Designing a minibinder against a bacterial TPR repeat protein

A helical methionine, with a tyrosine, an arginine and another methionine close by, gave this site its character. The target was a bacterial TPR repeat-containing protein, and the binder had 76 residues. All structures and binding outcomes here came from computation, not from measurement.

Target sequence: MAELPDSIYGEIKRLCAVGDEHAERQAYPNAVASYWAAWDLLPEPKTEWNAATWILVAIGDANYLGEDYVAGRDNLSYAMRCPGAIGNPFIHLRLGQCQFEIGNFERAADELMRAYMGEGREIFDEDDPKYFQFLASRATDIQ

Starting binder: MFDYEKKLKDPEYRKARYEKVVKILDKAGLDYLSEEEKEEILKELYEIDHIEDIDEKRKALDEYEEKGFKRLGFRR

Modelled complex:
């Protein structure tokens, strides 16, 4: 995988840090805007960079936290085309949560089960208990 | 924050991660898995984590995960 030029990488990191500050203050639309600004710096094709994965996941997480579940679903699904995303428990968790909130329950169960396979019950502990409760209704041997 | 793929290149992180996966599939230590089965799971995970082509990795991971889904009684 080719490496990003240092100046581009540094600016991406700066913009993502600004986005993180907004997210810490629960200013999720502002966080998303900063993350998209970082995305815009990626050379084409954008989806082949490791940074593409981080940026889209940050966007999707901020979408989820800000209750924009459709955007979160779309951006986290797109992240699955980027390096290192498939099988990442956190990405599957957030995608599954977005699918749940949209009402796509079969897709939600699949994604949440992939998150469980990677990190177990623990990955669900900081979120609303309804997601693990839903998953447990679809599986007999999880704990 | 950190790229999950970069973390998996760290041997200490990878070992802890695989041990957790084996514990999940062993149903939190109910000892249904033999030592040979545990070693085969670790080998399969290591091989999957080193696939570079995204489509190949997705296919391999899907096949691996479906076995775990069945083991854990998952019903879509």
């Amino acid at each position: 995988m080719a490496e990003l030029p240092d100046s581009i990488y540094g600016e991406i990191k700066r913009l993502c840090a600004v986005g993180d500050e907004h997210a810490e203050r629960q200013a999720y639309p502002n966080a998303v805007a900063s993350y998209w600004a970082a995305w815009d710096l990626l050379p084409e094709p954008k989806t082949e960079w490791n940074a593409a994965t981080w940026i889209l996941v940050a966007i999707g997480d901020a979408n989820y936290l800000g209750e924009d579940y459709v955007a979160g679903r779309d951006n986290l699904s797109y992240a699955m085309r980027c390096p290192g995303a498939i099988g990442n428990p956190f990405i599957h968790l957030r995608l599954g949560q977005c699918q749940f909130e949209i009402g796509n329950f079969e897709r939600a169960a699949d994604e949440l089960m992939r998150a469980y396979m990677g990190e177990g019950r623990e990955i669900f502990d900081e979120d609303d208990p309804k997601y693990f409760q839903f998953l447990a209704s679809r599986a007999t041997d999880i704990q | 924050m950190f790229d999950y793929e970069k973390k998996l290149k760290d041997p200490e992180y990878r070992k802890a991660r695989y041990e957790k996966v084996v514990k999940i599939l062993d149903k939190a230590g109910l000892d249904y898995l033999s030592e040979e089965e545990k070693e085969e799971i670790l080998k399969e995970l290591y091989e999957i984590d080193h696939i570079e082509d995204i489509d190949e990795k997705r296919k391999a991971l899907d096949e691996y995960e479906e076995k775990g889904f069945k083991r854990l009684g998952f019903r879509r």

That methionine was the target's Met117, which formed a largely greasy patch with Met113, Tyr116 and the stem of Arg114. The binder laid helix 4 across it, with helix 2 alongside, while its tail followed the target's Arg138 to Asp141 loop. Each mutant was made from, and compared with, the current lead, initially the starting binder.

With G73N, the modelled interface deteriorated sharply. The binder's Gly73, just past helix 4, had made a backbone hydrogen bond to the target's Thr140, and with asparagine no reliable pose emerged. Glycine can adopt backbone angles that strain other residues, which may have mattered at this turn.

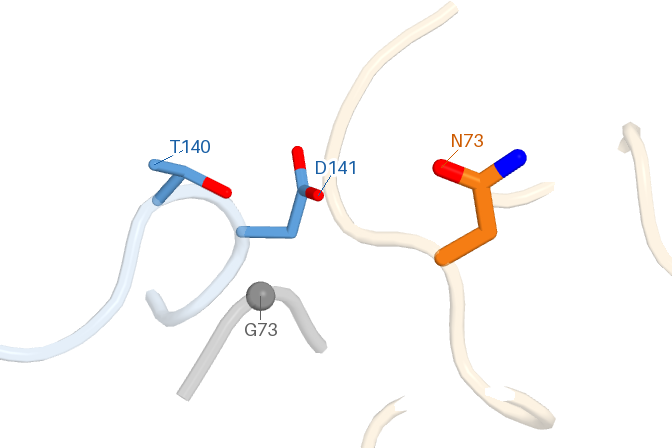
G73N near the target's Thr140 and Asp141, with the old side chain in gray, the new one in orange and target residues in blue. Here and below, any dashes link polar atoms that lie close in one sampled model; the text goes by what most predictions agree on, which may be fewer bonds.

L72I also made the modelled interface much worse. Leu72, at the end of the binder's helix 4, had packed against the target's Met113, Tyr116 and Asp141, with backbone hydrogen bonds to Thr140 and Asp141. The mutant could not be placed with confidence. Isoleucine is equally greasy but branches nearer the backbone, so shape probably counted.

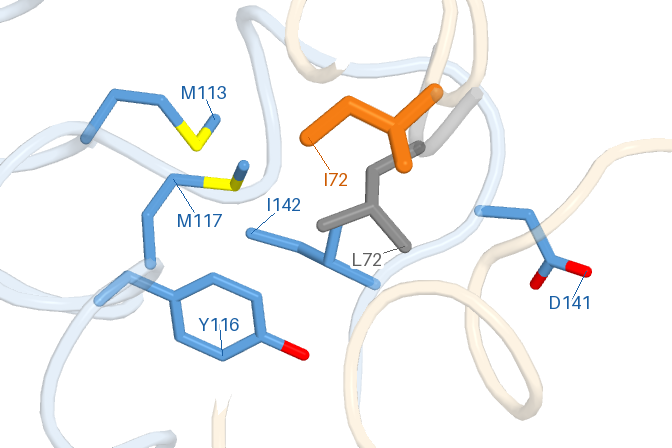
L72I with the target's Met113, Tyr116, Met117, Asp141 and Ile142.

E65Y improved the modelled interface and became the current lead. Glu65, on binder helix 4, had rested on the target's Arg114 and Met117 and formed a salt bridge with the arginine. Tyrosine gave up the bridge but kept both neighbours, and a broad ring plausibly suited the methionine and the flat end of the arginine better. The binder's Tyr64 also gained contact with Met117, and its Lys57 with the target's Ile86.

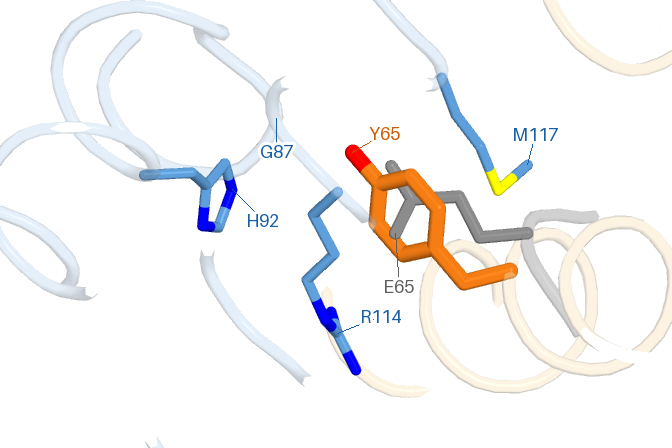
E65Y with the target's Gly87, His92, Arg114 and Met117.

F69L caused a large deterioration in the modelled interface. In the current lead, Phe69 on helix 4 spanned the target's Asp110, Met113, Arg114 and Met117. Leucine reached only the methionines, suggesting that greasy contact with those alone was not enough.

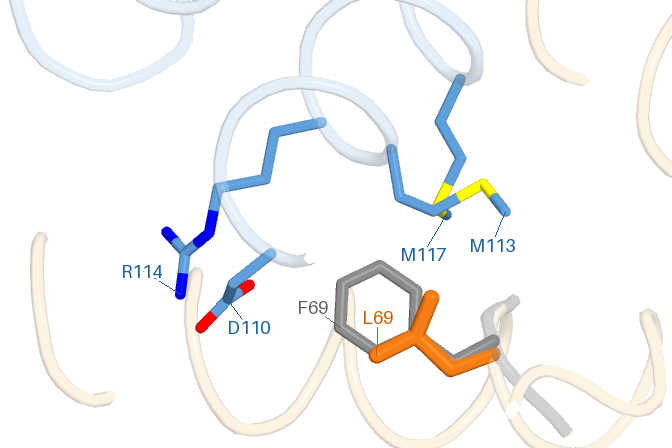
F69L with the target's Asp110, Met113, Arg114 and Met117.

The modelled interface deteriorated badly with L72Q. The binder's leucine now lay against the target's Met113, Tyr116 and Ile142, and glutamine yielded no dependable pose. A polar amide was presumably a poor match for such nonpolar neighbours.

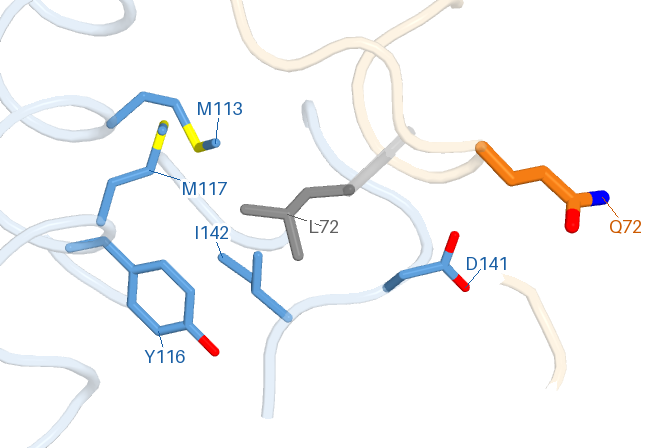
L72Q with the target's Met113, Tyr116, Met117, Asp141 and Ile142.

Y4W left the modelled interface about as good as before and was not kept. Tyr4, on binder helix 1, had touched the target's Trp54 and Asn88. Tryptophan kept Asn88 and exchanged Trp54 for Thr53 and Ile91, while the binder's Glu5 picked up a hydrogen bond to the target's Asn50. The gains and losses apparently balanced.

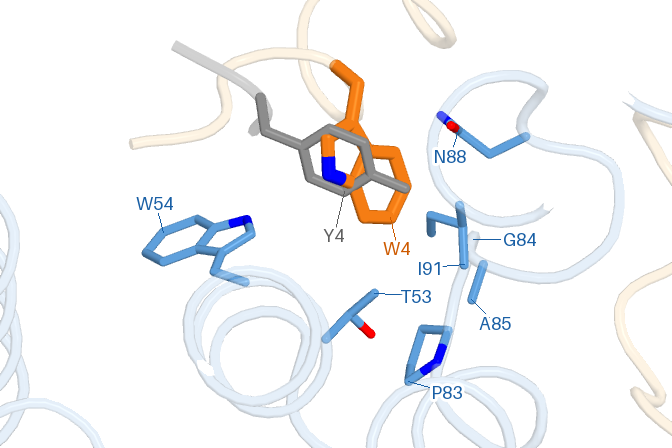
Y4W with target residues including Thr53, Trp54, Asn88 and Ile91.

L72N brought a steep deterioration of the modelled interface. Leucine's packing on the target's Met113, Tyr116 and Ile142 gave way to an uncertain pose. Asparagine branches at the same carbon as leucine but is polar. Together with isoleucine and glutamine, this suggested that the position needed both leucine's shape and its greasiness.

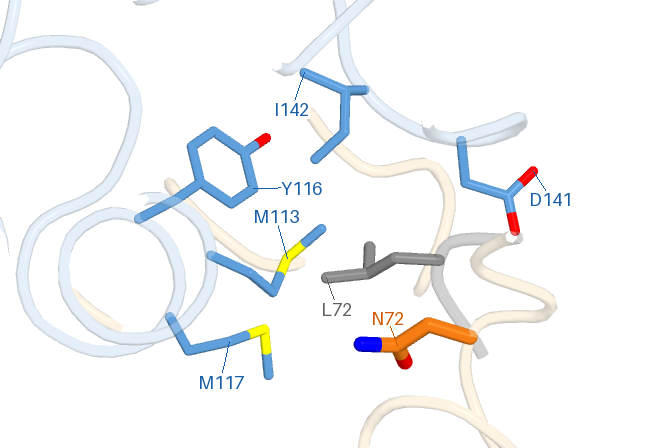
L72N with the target's Met113, Tyr116, Met117, Asp141 and Ile142.

L8I made no appreciable difference to the modelled interface and was set aside. Neither leucine nor isoleucine at this spot on binder helix 1 touched the target consistently, so there was probably little to gain or lose.

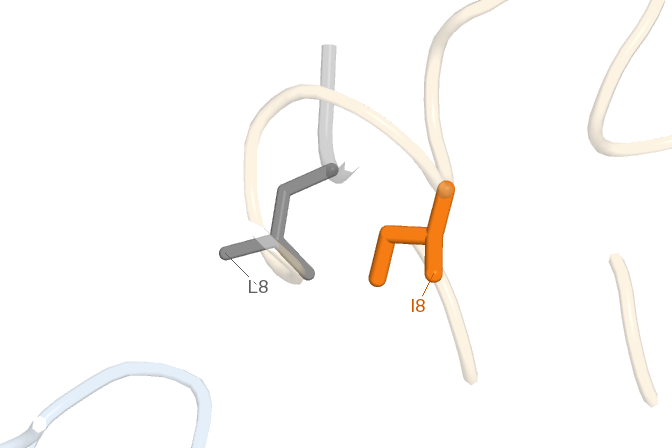
L8I, with no target residue near enough to be drawn.

With F69Q the modelled interface held roughly level, and the current lead kept its phenylalanine. Glutamine lost the ring's contacts with the target's Arg114 and Met117, but stayed on Met113 and hydrogen-bonded to Asp110. That bond may have repaid the lost packing. Both residues tolerated here engaged Asp110, whereas leucine had not.

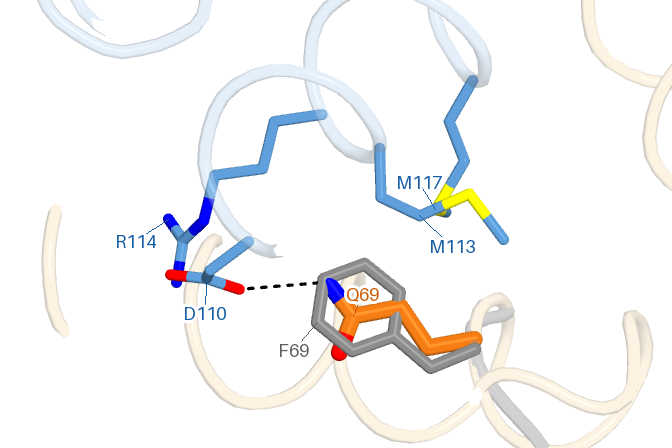
F69Q with the target's Asp110, Met113, Arg114 and Met117.

G68P made the modelled interface deteriorate. Gly68, within binder helix 4, had only grazed the target's Met117. Proline packed against it, but the binder's Tyr64 lost Met117 and its Arg58 lost the target's Ile86, and new contacts elsewhere did not compensate. Proline lacks the backbone hydrogen that a helix relies on, so it may have distorted this one.

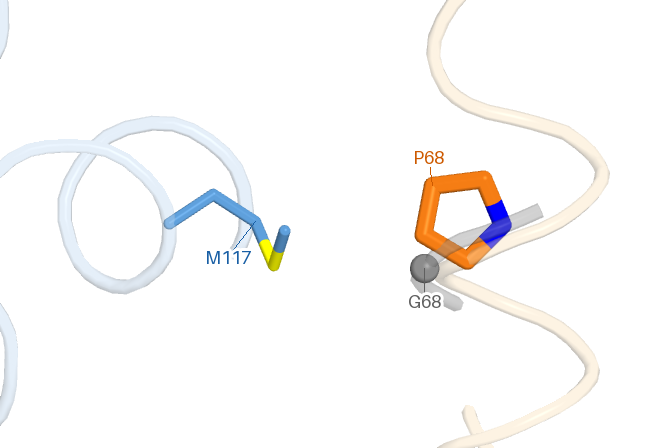
G68P beside the target's Met117.

Y65I left the modelled interface far poorer. Isoleucine still touched the target's Arg114 and Met117, as tyrosine had, so those contacts alone did not explain the drop, although the binder's Lys57 did lose the target's Ile86. A short, branched side chain perhaps offered neither tyrosine's flat face nor glutamate's charge.

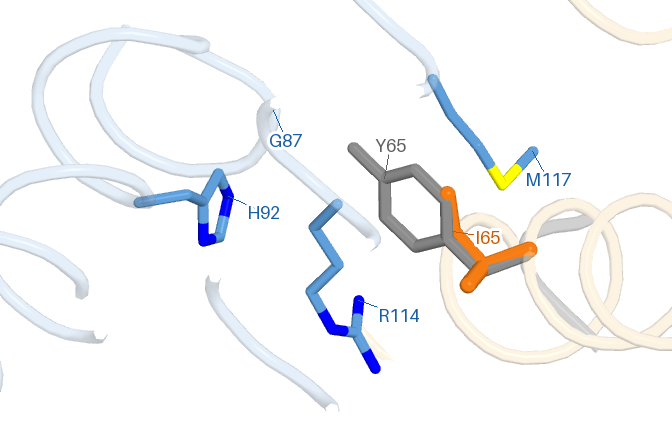
Y65I with the target's Gly87, His92, Arg114 and Met117.

For G73Y, the modelled interface deteriorated severely. Where the binder's glycine had hydrogen-bonded through its backbone to the target's Thr140, tyrosine gave no trustworthy arrangement. A bulky ring was probably hard to accommodate at this turn.

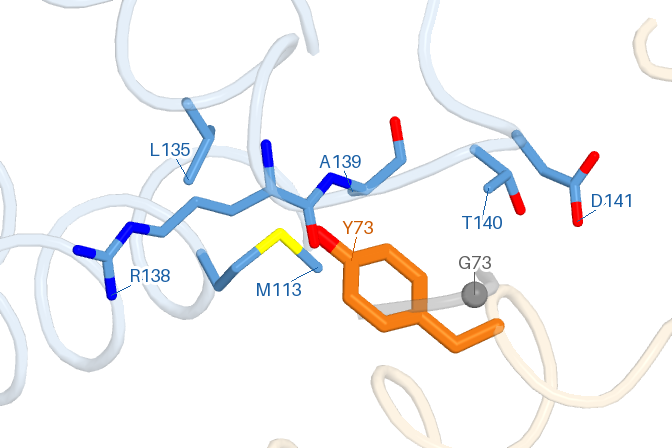
G73Y with the target's Met113, Leu135 and Arg138 to Asp141.

G73S likewise sent the modelled interface into a steep decline. The binder again had no convincing pose, leaving glycine's bond to the target's Thr140 without a clear counterpart. Since small, medium and large replacements had fared alike, the likeliest requirement was glycine's backbone freedom or its complete lack of a side chain.

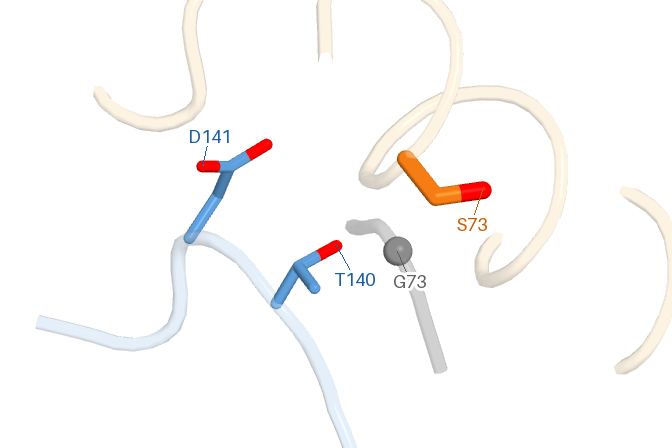
G73S near the target's Thr140 and Asp141.

R58Y produced a major deterioration of the modelled interface. Arg58, on binder helix 4, had packed on the target's Ile86. Tyrosine kept that contact, added Met80, His92, Glu111 and Arg114, and hydrogen-bonded to Glu111, while the binder's Tyr64 came off Met117. The richer contacts did not account for the result. Possibly the rigid ring propped the helix away from the methionine patch, or the positive charge was missed.

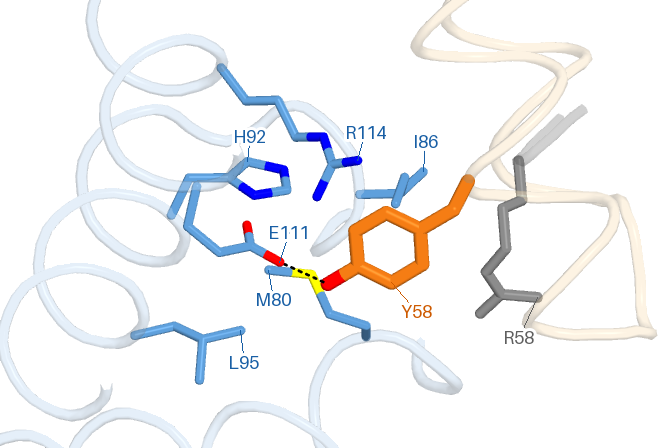
R58Y with the target's Met80, Ile86, His92, Leu95, Glu111 and Arg114.

K20E improved the modelled interface greatly, and this mutant took over as the current lead, with Tyr65 retained. Lys20, on binder helix 2, had formed salt bridges with the target's Glu119 and Glu122, whereas glutamate made no lasting contact. The binder shifted: its Lys27 now paired with Glu119, its Ala28 made a backbone hydrogen bond to the target's Tyr116, and its Ile24 left Tyr116 and Gly120. Reversing the charge seemingly released helix 2 to settle into a better position.

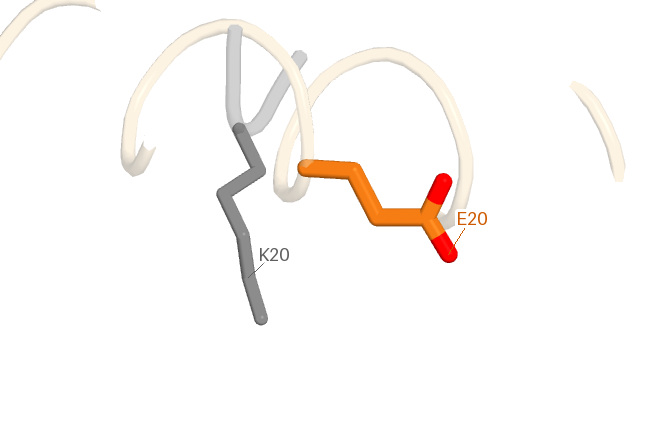
K20E, with no target residue close enough to be shown.

Under K27P the modelled interface deteriorated heavily. Lys27, on binder helix 2, had packed against the target's Glu119 and formed a salt bridge with it, but proline had no stable partner. The pose moved, and the binder's Ala28 lost its hydrogen bond to Tyr116 and its packing on Met117. Both the missing charge and a disturbed helix could have contributed.

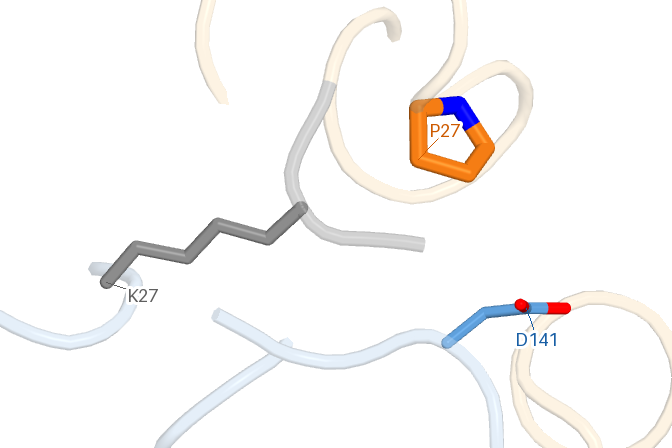
K27P with the target's Asp141.

The best design overall carried E65Y and K20E. Its modelled interface was much improved over the starting binder's and was predicted with confidence.

Final binder: MFDYEKKLKDPEYRKARYEEVVKILDKAGLDYLSEEEKEEILKELYEIDHIEDIDEKRKALDEYYEKGFKRLGFRR

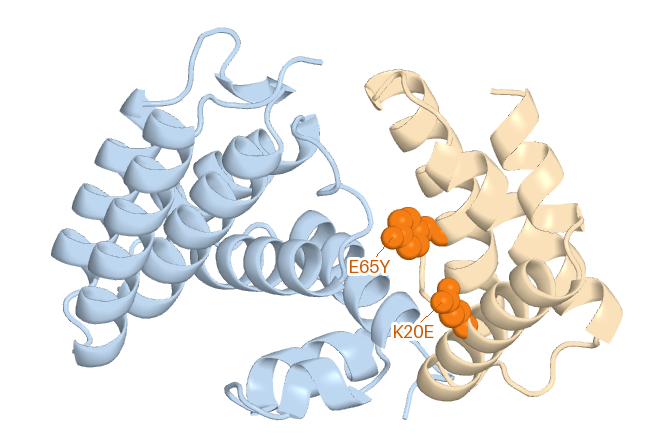
The final complex, with the target in pale blue, the binder in pale orange and the side chains that differ from the start as orange spheres.

Taken together, the predictions favored a binder that covered the target's Met113, Arg114, Tyr116 and Met117 with well-fitted side chains. That meant tyrosine at binder position 65, leucine at 72, and at 69 a residue able to reach the target's Asp110, either phenylalanine or glutamine. They also favored glycine at 73, where the binder's backbone paired with the target's loop. On helix 2, the preferred combination was glutamate at 20 and lysine at 27, the latter meeting the target's Glu119, and on helix 4 arginine was preferred to tyrosine at 58.

The modelled interface was indifferent to the swaps tried at binder positions 4 and 8. The changes to avoid were proline at 27 or 68, isoleucine at 65 or 72, leucine at 69, polar amides at 72 and added side chains at 73. More contacts or salt bridges did not by themselves mean stronger predicted binding, and how the whole binder sat on the target appeared to matter more.